Client: The target is the addiction module toxin RelE from Alphaproteobacteria.

Target sequence: MAEVVWSRRALSDLFAIRAYIGQFSPLAAQRMARRLRVAGDSLVNHPDRGRLVTATIRELVVISPYIIRYQITGDRVNVIRIRHAAQL

Starting antibody Fv: VH: QVQLQQSGPRLVRPSQTLSLTCAISGDSVSSRKAFWSWIRQSPSRGLEWLGRTSVAYEGYNDYAVSVKSRITVNPDTSRNQFTLQLNSVTPEDTALYYCARGKITPLSSFTYFDYWGQGTLVTVSS VL: QSALTQPASVSGSPGQSITISCTGTSSNIGDDDSVSWYQQHPDKAPKVLLYETSKRPSGVSSRFSGSKSGNTASLTISGLQAEDQADYHCSSIDDDNDVVFGGGTKLTVL

Here is the predicted structure of the unmutated complex.
Amino acid sequence: MAEVVWSRRALSDLFAIRAYIGQFSPLAAQRMARRLRVAGDSLVNHPDRGRLVTATIRELVVISPYIIRYQITGDRVNVIRIRHAAQL
Amino acid sequence: QVQLQQSGPRLVRPSQTLSLTCAISGDSVSSRKAFWSWIRQSPSRGLEWLGRTSVAYEGYNDYAVSVKSRITVNPDTSRNQFTLQLNSVTPEDTALYYCARGKITPLSSFTYFDYWGQGTLVTVSS
Amino acid sequence: QSALTQPASVSGSPGQSITISCTGTSSNIGDDDSVSWYQQHPDKAPKVLLYETSKRPSGVSSRFSGSKSGNTASLTISGLQAEDQADYHCSSIDDDNDVVFGGGTKLTVL
């Protein structure tokens, strides 16, 4: 894969998660936001390791309770959402 | 008790900048629990969200696709308020403008608007 | 841009139940529980009734309930009262991250 691109929606999800956790712990919020960003960016390597949930959409489920939703377009990974497992 | 008080001119000429202010009492524009938004309403277009700001965690601004080339929303922590600037207005920007507080929830990046200003009818006309 | 479709008007008699629909796409309403509903009386700002499809803020009557199925969200008002006569707006978030609203529904209480 040549790159990982984060959608406007996925960046908004990341900010909202950081803002919510930050009400309780600014340090935990910063750490979680960094972990989620690193995990999504890591999809440049072995991008097909996420479970397939539709014909084109995959989910990376390595940072409980958050799920990174993405899709592969040519040589690019598009991170399209970060969702809380309770939303499912 | 949170209150949002709007101020600004009610008549703006085409091609000029529309500027409105929303003063906050009972809460802080720096709140980590809220986004601060502008929403407008017209008979032909209904309710339209324009954009939002938050000063939490390095700041965050987000603007509607339809206006993002012309809009700025700025917080002012010293006055506990936030502003709307909409450049290059046309008669289609004539609307009732609201400021609103958006709440952040743990399950969504989307927020709902729980407190609204009183509304400012802005007419764009020669 | 009206990404969400609502009926222009609905009517009912006191004591009845009515339902207002809000139809979007799999990219907004069908994607998650981001739907909210607002009541707006004449010459007043909107007031939130529901968020996250079905949750009521404190102070909102339990006569207001919400649900969704597929790409359609619904607001149900039970035990219709004269003061329920107002405009009702749904909202969601689209795949461009815009907050979007329905066109509004005028409820008349007969």
């Amino acid at each position: 894969m040549a790159e990982v691109v984060w959608s406007r929606r996925a960046l908004s999800d990341l900010f909202a998660i950081r803002a919510y956790i930050g009400q309780f712990s600014p340090l935990a919020a910063q750490r979680m936001a960094r972990r989620l960003r690193v995990a999504g960016d890591s999809l440049v390597n072995h991008p097909d390791r996420g479970r397939l949930v539709t014909a084109t959409i995959r989910e990376l489920v390595v940072i409980s309770p958050y799920i990174i939703r993405y899709q592969i377009t040519g040589d690019r990974v598009n991170v399209i959402r970060i969702r809380h497992a309770a939303q499912l | 008790q949170v209150q949002l008080q709007q101020s600004g001119p009610r008549l703006v000429r085409p091609s000029q900048t529309l500027s409105l202010t929303c003063a906050i009492s009972g809460d802080s524009v720096s709140s980590r629990k809220a986004f601060w938004s502008w929403i407008r309403q017209s008979p032909s277009r209904g309710l339209e969200w324009l954009g939002r700001t938050s000063v939490a965690y390095e700041g965050y601004n987000d603007y509607a696709v339809s206006v993002k080339s012309r809009i700025t929303v700025n917080p002012d922590t010293s006055r506990n308020q936030f502003t709307l600037q909409l450049n290059s207005v046309t008669p289609e920007d004539t609307a009732l403008y609201y400021c609103a507080r958006g709440k952040i929830t743990p399950l969504s990046s989307f927020t709902y608007f729980d407190y609204w200003g009183q509304g400012t009818l802005v007419t764009v006309s020669s | 841009q009206s990404a969400l479709t609502q009926p222009a008007s609905v009517s009912g008699s006191p004591g009845q139940s009515i339902t207002i629909s809000c139809t979007g796409t799999s990219s907004n309403i069908g994607d998650d529980d981001s739907v909210s509903w607002y009541q707006q009386h004449p010459d007043k700002a909107p007031k939130v009734l529901l968020y996250e499809t079905s949750k009521r803020p404190s102070g909102v009557s339990s006569r207001f309930s919400g649900s969704k199925s597929g790409n359609t969200a619904s607001l149900t008002i039970s035990g219709l009262q004269a003061e329920d006569q107002a405009d009702y707006h749904c909202s969601s978030i689209d795949d461009d991250n815009d907050v979007v609203f329905g066109g509004g529904t005028k409820l008349t209480v007969l």

None of these binders has been made or tested; structures and outcomes alike are predictions.

With each chain numbered sequentially, antibody residues marked H: or L: and target residues unprefixed, what does H:K33P + H:Y60K do in the first trial?

Consultant: It is expected to reduce affinity. H:Lys33 originally rests against Gln23, while H:Tyr60 hydrogen-bonds to Ser12 and contacts Phe15. The variant cannot be placed reliably. Proline may distort CDR-H1, or lysine may replace the aromatic ring poorly, but their effects cannot be separated.

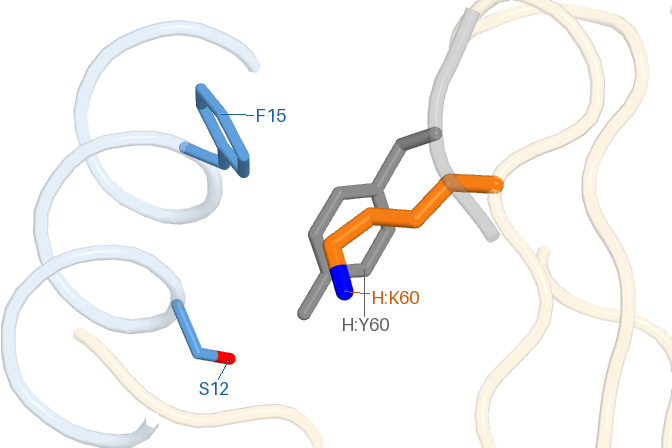
H:Y60K near Ser12 and Phe15, with the old side chain gray, the new one orange and target residues blue. The close-ups each come from a single predicted structure, whose polar contacts are dashed; the text counts only contacts that most of the models share.

Client: What about H:Y57I in CDR-H2?

Consultant: Predicted affinity is about the same. Tyrosine lies against Arg18, Ala19 and Gly22, hydrogen-bonding to the Gly22 backbone. Isoleucine loses Gly22 but reaches Phe15, apparently an even trade.

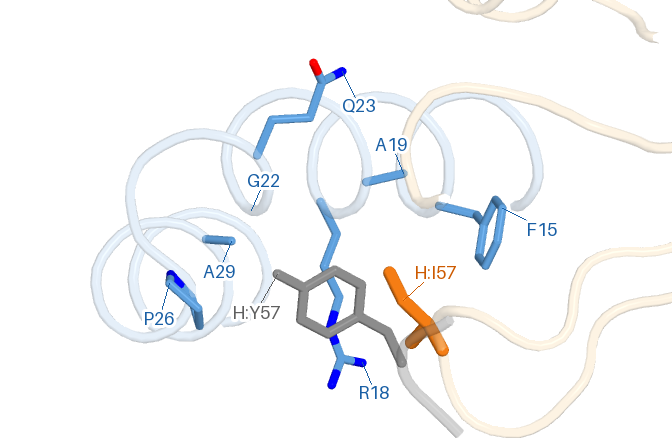
H:Y57I beside Phe15, Arg18, Ala19 and Gly22.

Client: And H:L107I in CDR-H3?

Consultant: The swap is computed to be neutral. Leucine contacts His84 and Gln87, with a backbone hydrogen bond to the latter. Isoleucine keeps only the Gln87 packing, so the other contacts seem dispensable.

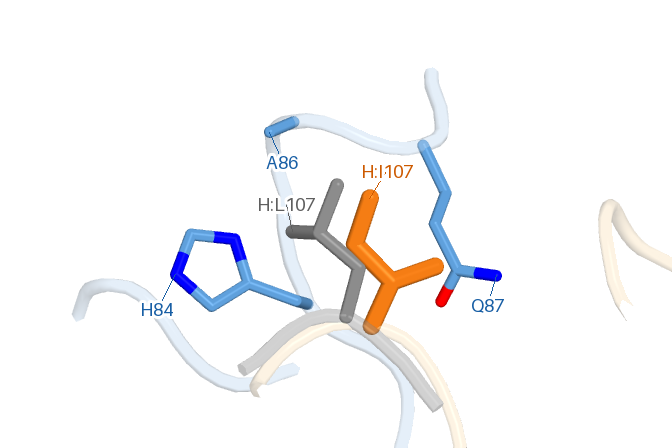
H:L107I near His84, Ala86 and Gln87.

Client: How does H:R52N fare?

Consultant: It is computed to be unfavorable. H:Arg52, in CDR-H2, only grazes Ser12, and the asparagine variant has no dependable pose, so the contacts leave the loss unexplained.

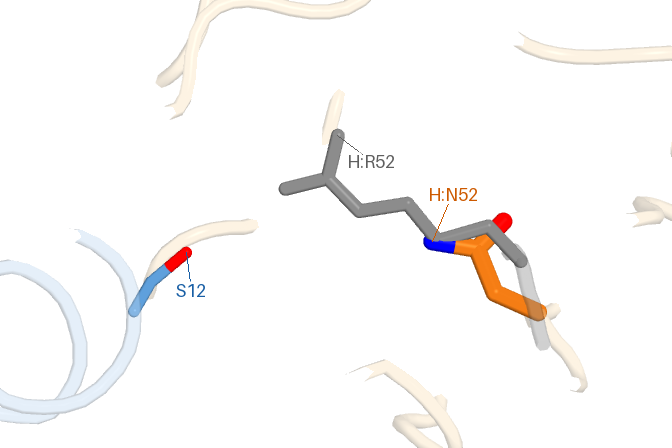
H:R52N beside Ser12.

Client: And H:R52Y at the same position?

Consultant: This is also expected to reduce affinity, again without a trustworthy pose. Since neither a small amide nor a large ring substitutes, arginine's charge or flexible reach may matter more than its faint Ser12 contact suggests.

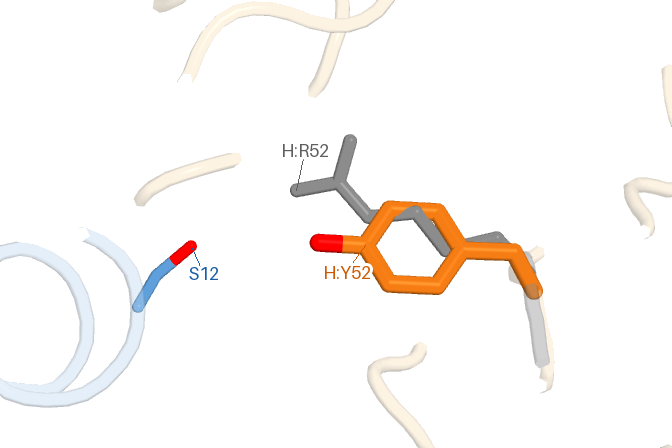
H:R52Y beside Ser12.

Client: What does H:E58S do?

Consultant: Expected affinity hardly changes, leaving the start as the running best. Glutamate forms a salt bridge with Arg18, whereas serine makes no lasting contact. The bridge may barely repay the cost of shedding water from its charges.

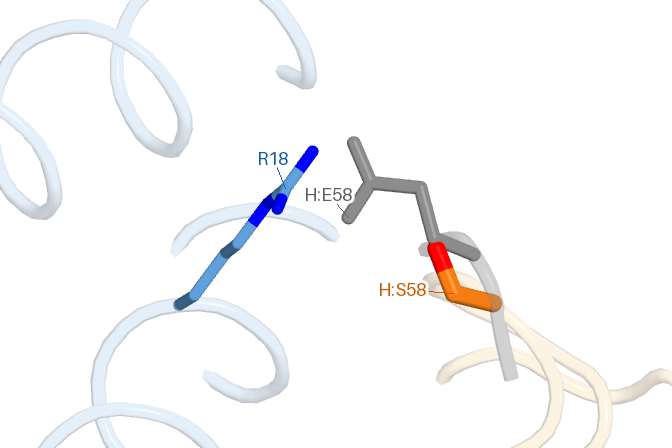
H:E58S near Arg18.

Client: What happens with H:I104P in CDR-H3?

Consultant: It is expected to enhance affinity and becomes the running best. Isoleucine only brushes Ala16 and Ala19, but proline settles against Ala19 and Tyr20, and H:Phe110 gains contact with Ser12 and Ala16. The rigid ring may hold the loop in a shape that suits the target helix.

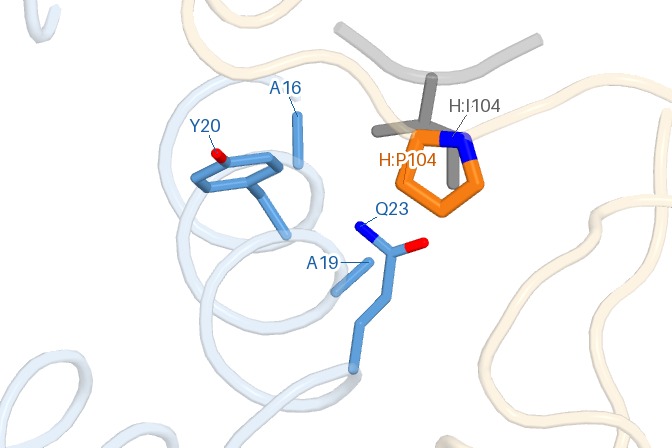
H:I104P with Ala16, Ala19, Tyr20 and Gln23.

Client: How about H:Y60V + L:N97D?

Consultant: The pair is computed to be strongly unfavorable. In the running best, H:Tyr60 contacts Phe15, while L:Asn97 lies against Arg8 and Arg9 and hydrogen-bonds to Ser12. No reliable pose emerges afterward. Valine has less reach and aspartate lacks the amide's hydrogen-bond donor, so either could be responsible.

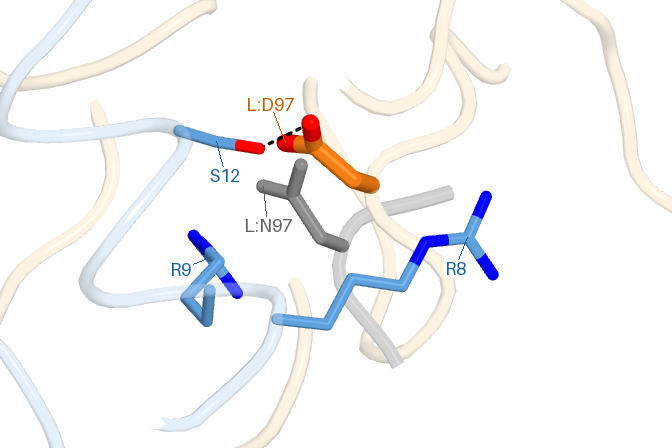
L:N97D near Arg8, Arg9 and Ser12.

Client: And L:N97G alone?

Consultant: This swap is computed to be favorable and joins the running best. Asparagine's packing and its Ser12 hydrogen bond give way to a backbone hydrogen bond with Arg8. Removing the side chain may let CDR-L3 approach more comfortably.

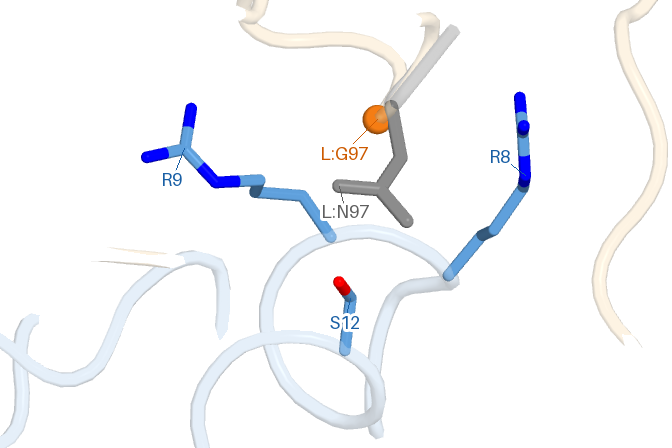
L:N97G near Arg8, Arg9 and Ser12.

Client: What about its neighbor, L:D98Q?

Consultant: That is expected to reduce affinity. Aspartate forms a salt bridge with Arg8, which neutral glutamine scarcely reaches. The H:Tyr63 backbone bond to Arg8 also goes, among other contacts, and positive H:Lys68 ends up near that arginine. A negative charge here probably anchors the surrounding network.

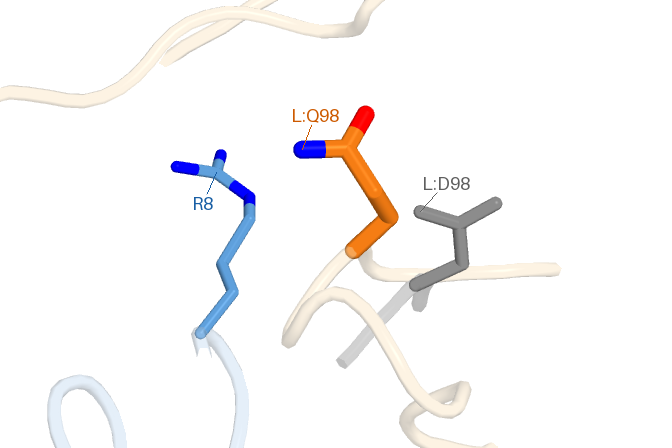
L:D98Q beside Arg8.

Client: What comes of H:K33G + H:Y57I?

Consultant: Together they are expected to enhance affinity greatly, and both enter the running best. Lysine's packing against Gln23 gives way to glycine's glancing contact with Ala19 and Gln23. Isoleucine keeps Phe15 but drops tyrosine's contacts with Arg18 and Ala19. Meanwhile H:Arg32 reaches Gly22, and H:Lys103 hydrogen-bonds to Gln23. Since H:Y57I alone is neutral in the starting design, glycine is the likelier cause, perhaps by making room.

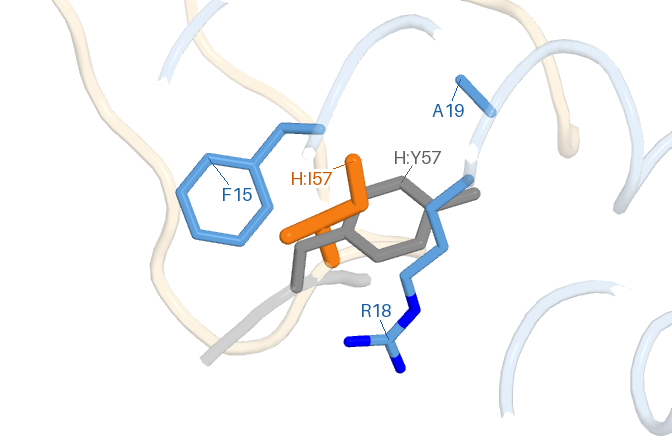
H:Y57I with Phe15, Arg18 and Ala19.

Client: How does H:P104V compare?

Consultant: Modelled affinity stays level, so proline remains. Valine keeps Ala19 and Tyr20 and adds Ala16, though the bond from H:Lys103 to Gln23 disappears. Compact nonpolar shape may therefore matter more here than proline's rigidity.

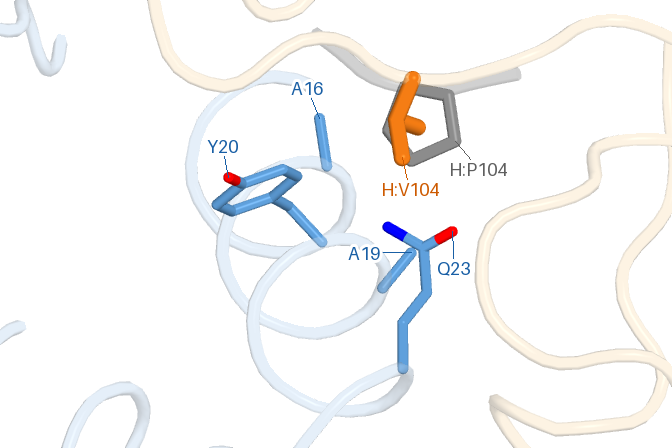
H:P104V with Ala16, Ala19, Tyr20 and Gln23.

Client: And H:F110L, further along that loop?

Consultant: It is computed to be favorable, giving a new running best. Phenylalanine by now has no stable target contact, whereas leucine fits against Ser12, Phe15 and Ala16. H:Phe35 and H:Ser54 also engage Phe15, although H:Arg52 loses a hydrogen bond to Ser12. The smaller branched side chain seems to let the binder close around Phe15.

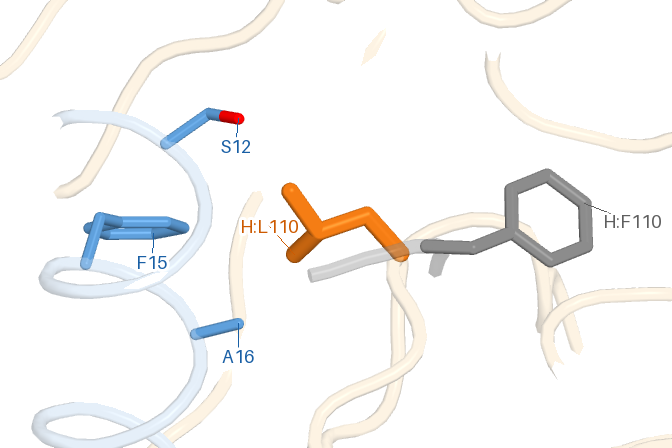
H:F110L with Ser12, Phe15 and Ala16.

Client: What does H:G33K do in this setting?

Consultant: Restoring lysine is expected to reduce affinity sharply. It regains the Gln23 packing that glycine lacks, but H:Phe35 and H:Ser54 leave Phe15, and H:Ile57 leaves Arg18. This trial isolates glycine's value and suggests that lysine's bulk or charge displaces better contacts nearby.

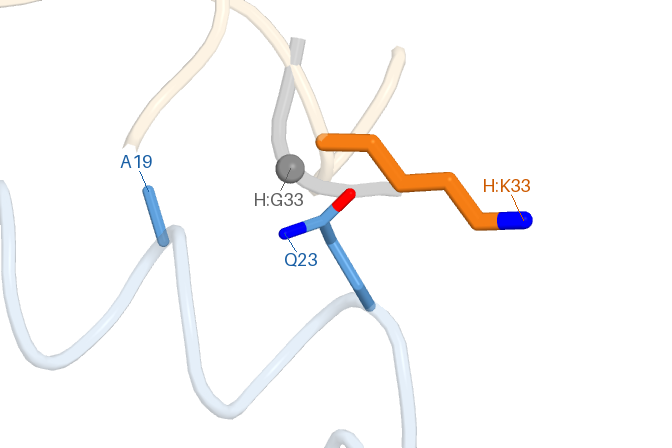
H:G33K near Ala19 and Gln23.

Client: What about L:D33N in CDR-L1?

Consultant: No real change in affinity is predicted. Aspartate only skims Gln87, while asparagine hydrogen-bonds to Arg9 and Arg81. Neighboring L:Asp32 exchanges its Arg9 salt bridge for one with Arg83, so the rearrangements may cancel.

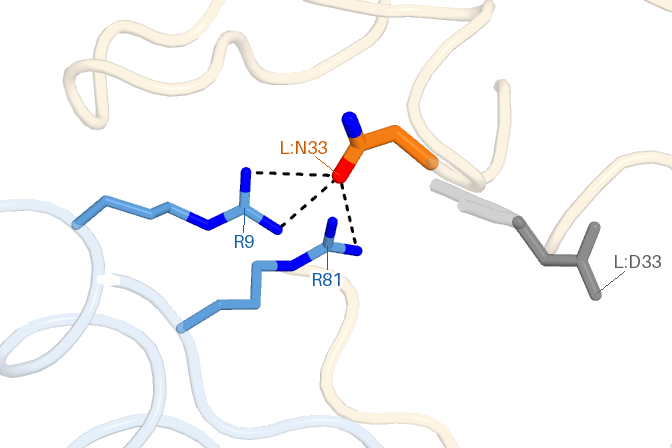
L:D33N near Arg9 and Arg81, with the old binder overlaid on the new pose.

Client: And L:D33I?

Consultant: This too is computed to be neutral, and aspartate stays. Isoleucine rests more fully against Gln87, but H:Leu107 loses that contact and L:Asp31 loses its Arg81 salt bridge. The position appears tolerant of quite different chemistry.

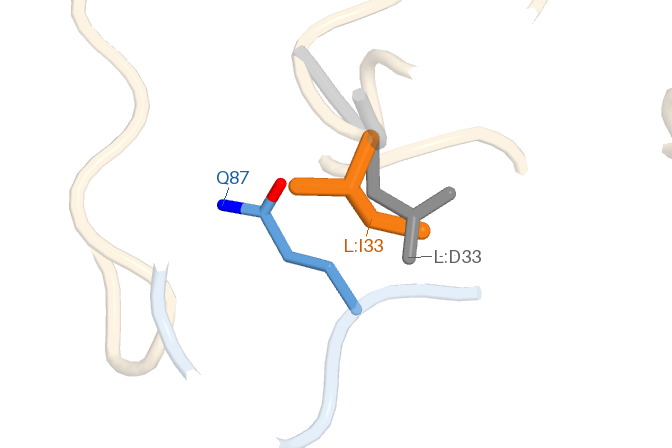
L:D33I beside Gln87.

Client: How does L:D94T turn out?

Consultant: Expected affinity holds steady, and the swap is not kept. Both residues make a backbone hydrogen bond with Arg9, which plausibly explains the tolerance. The bridge from L:Asp31 to Arg81 again disappears without evident cost.

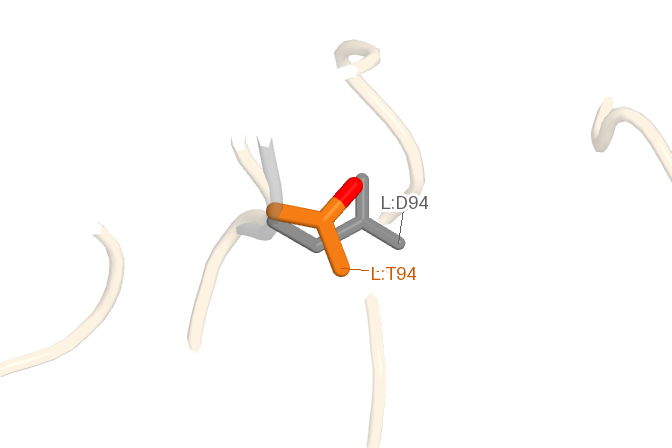
L:D94T, with no target residue close enough to be drawn.

Client: What about H:F35H in CDR-H1?

Consultant: The swap is computed to be unfavorable. Histidine still meets Phe15, but H:Leu110 loses Ser12 and Phe15, and H:Ser108 loses Ala16. New hydrogen bonds from H:Arg52 to Ser12 and H:Ser109 to Asp13 apparently cannot compensate. A more polar ring probably loosens this hydrophobic cluster.

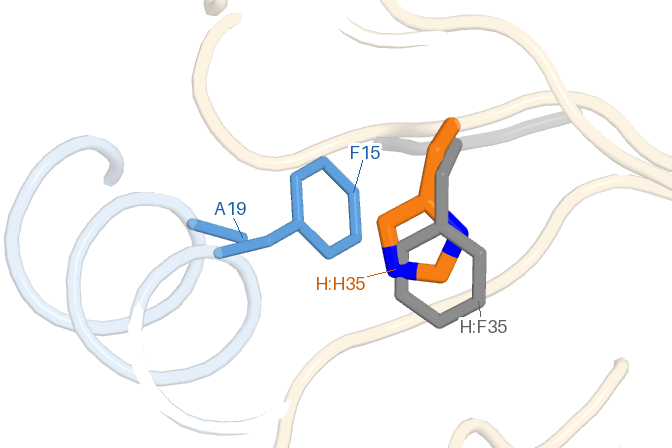
H:F35H with Phe15 and Ala19.

Client: Which design is best overall?

Consultant: The one carrying H:K33G + H:Y57I + H:I104P + H:F110L + L:N97G. These swaps are expected to enhance affinity greatly over the start, and the interface is modelled with confidence.

Final sequence: VH: QVQLQQSGPRLVRPSQTLSLTCAISGDSVSSRGAFWSWIRQSPSRGLEWLGRTSVAIEGYNDYAVSVKSRITVNPDTSRNQFTLQLNSVTPEDTALYYCARGKPTPLSSLTYFDYWGQGTLVTVSS VL: QSALTQPASVSGSPGQSITISCTGTSSNIGDDDSVSWYQQHPDKAPKVLLYETSKRPSGVSSRFSGSKSGNTASLTISGLQAEDQADYHCSSIDDDGDVVFGGGTKLTVL

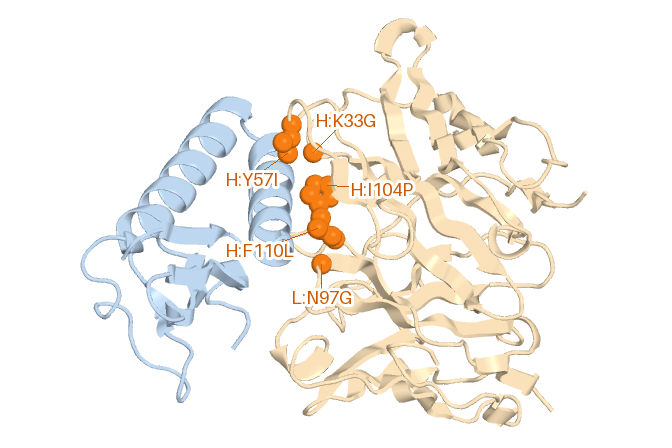
The final complex, with the target pale blue, the binder pale orange and side chains that differ from the start as orange spheres.

Client: What does this target want from a binder?

Consultant: The predictions favor close nonpolar packing along the helix from Ser12 to Gln23. That means phenylalanine at H:35 and leucine at H:110 around Phe15, compact proline or valine at H:104 against Ala19 and Tyr20, and glycine at H:33, apparently to leave room. They also favor keeping H:Arg52 and, less certainly, H:Tyr60, which changes only in paired swaps. Both border Phe15 in the final model.

On the arginine-rich side, they favor aspartate at L:98 facing Arg8, with glycine beside it at L:97. H:Asp62, L:Asp31 and L:Asp32 supply further salt bridges, though no trial swaps them.

They disfavor lysine at H:33, histidine at H:35, asparagine or tyrosine at H:52, and neutral glutamine at L:98. H:57, H:58, H:107, L:33 and L:94 tolerate the swaps tried, and extra hydrogen bonds alone do not reliably raise predicted affinity.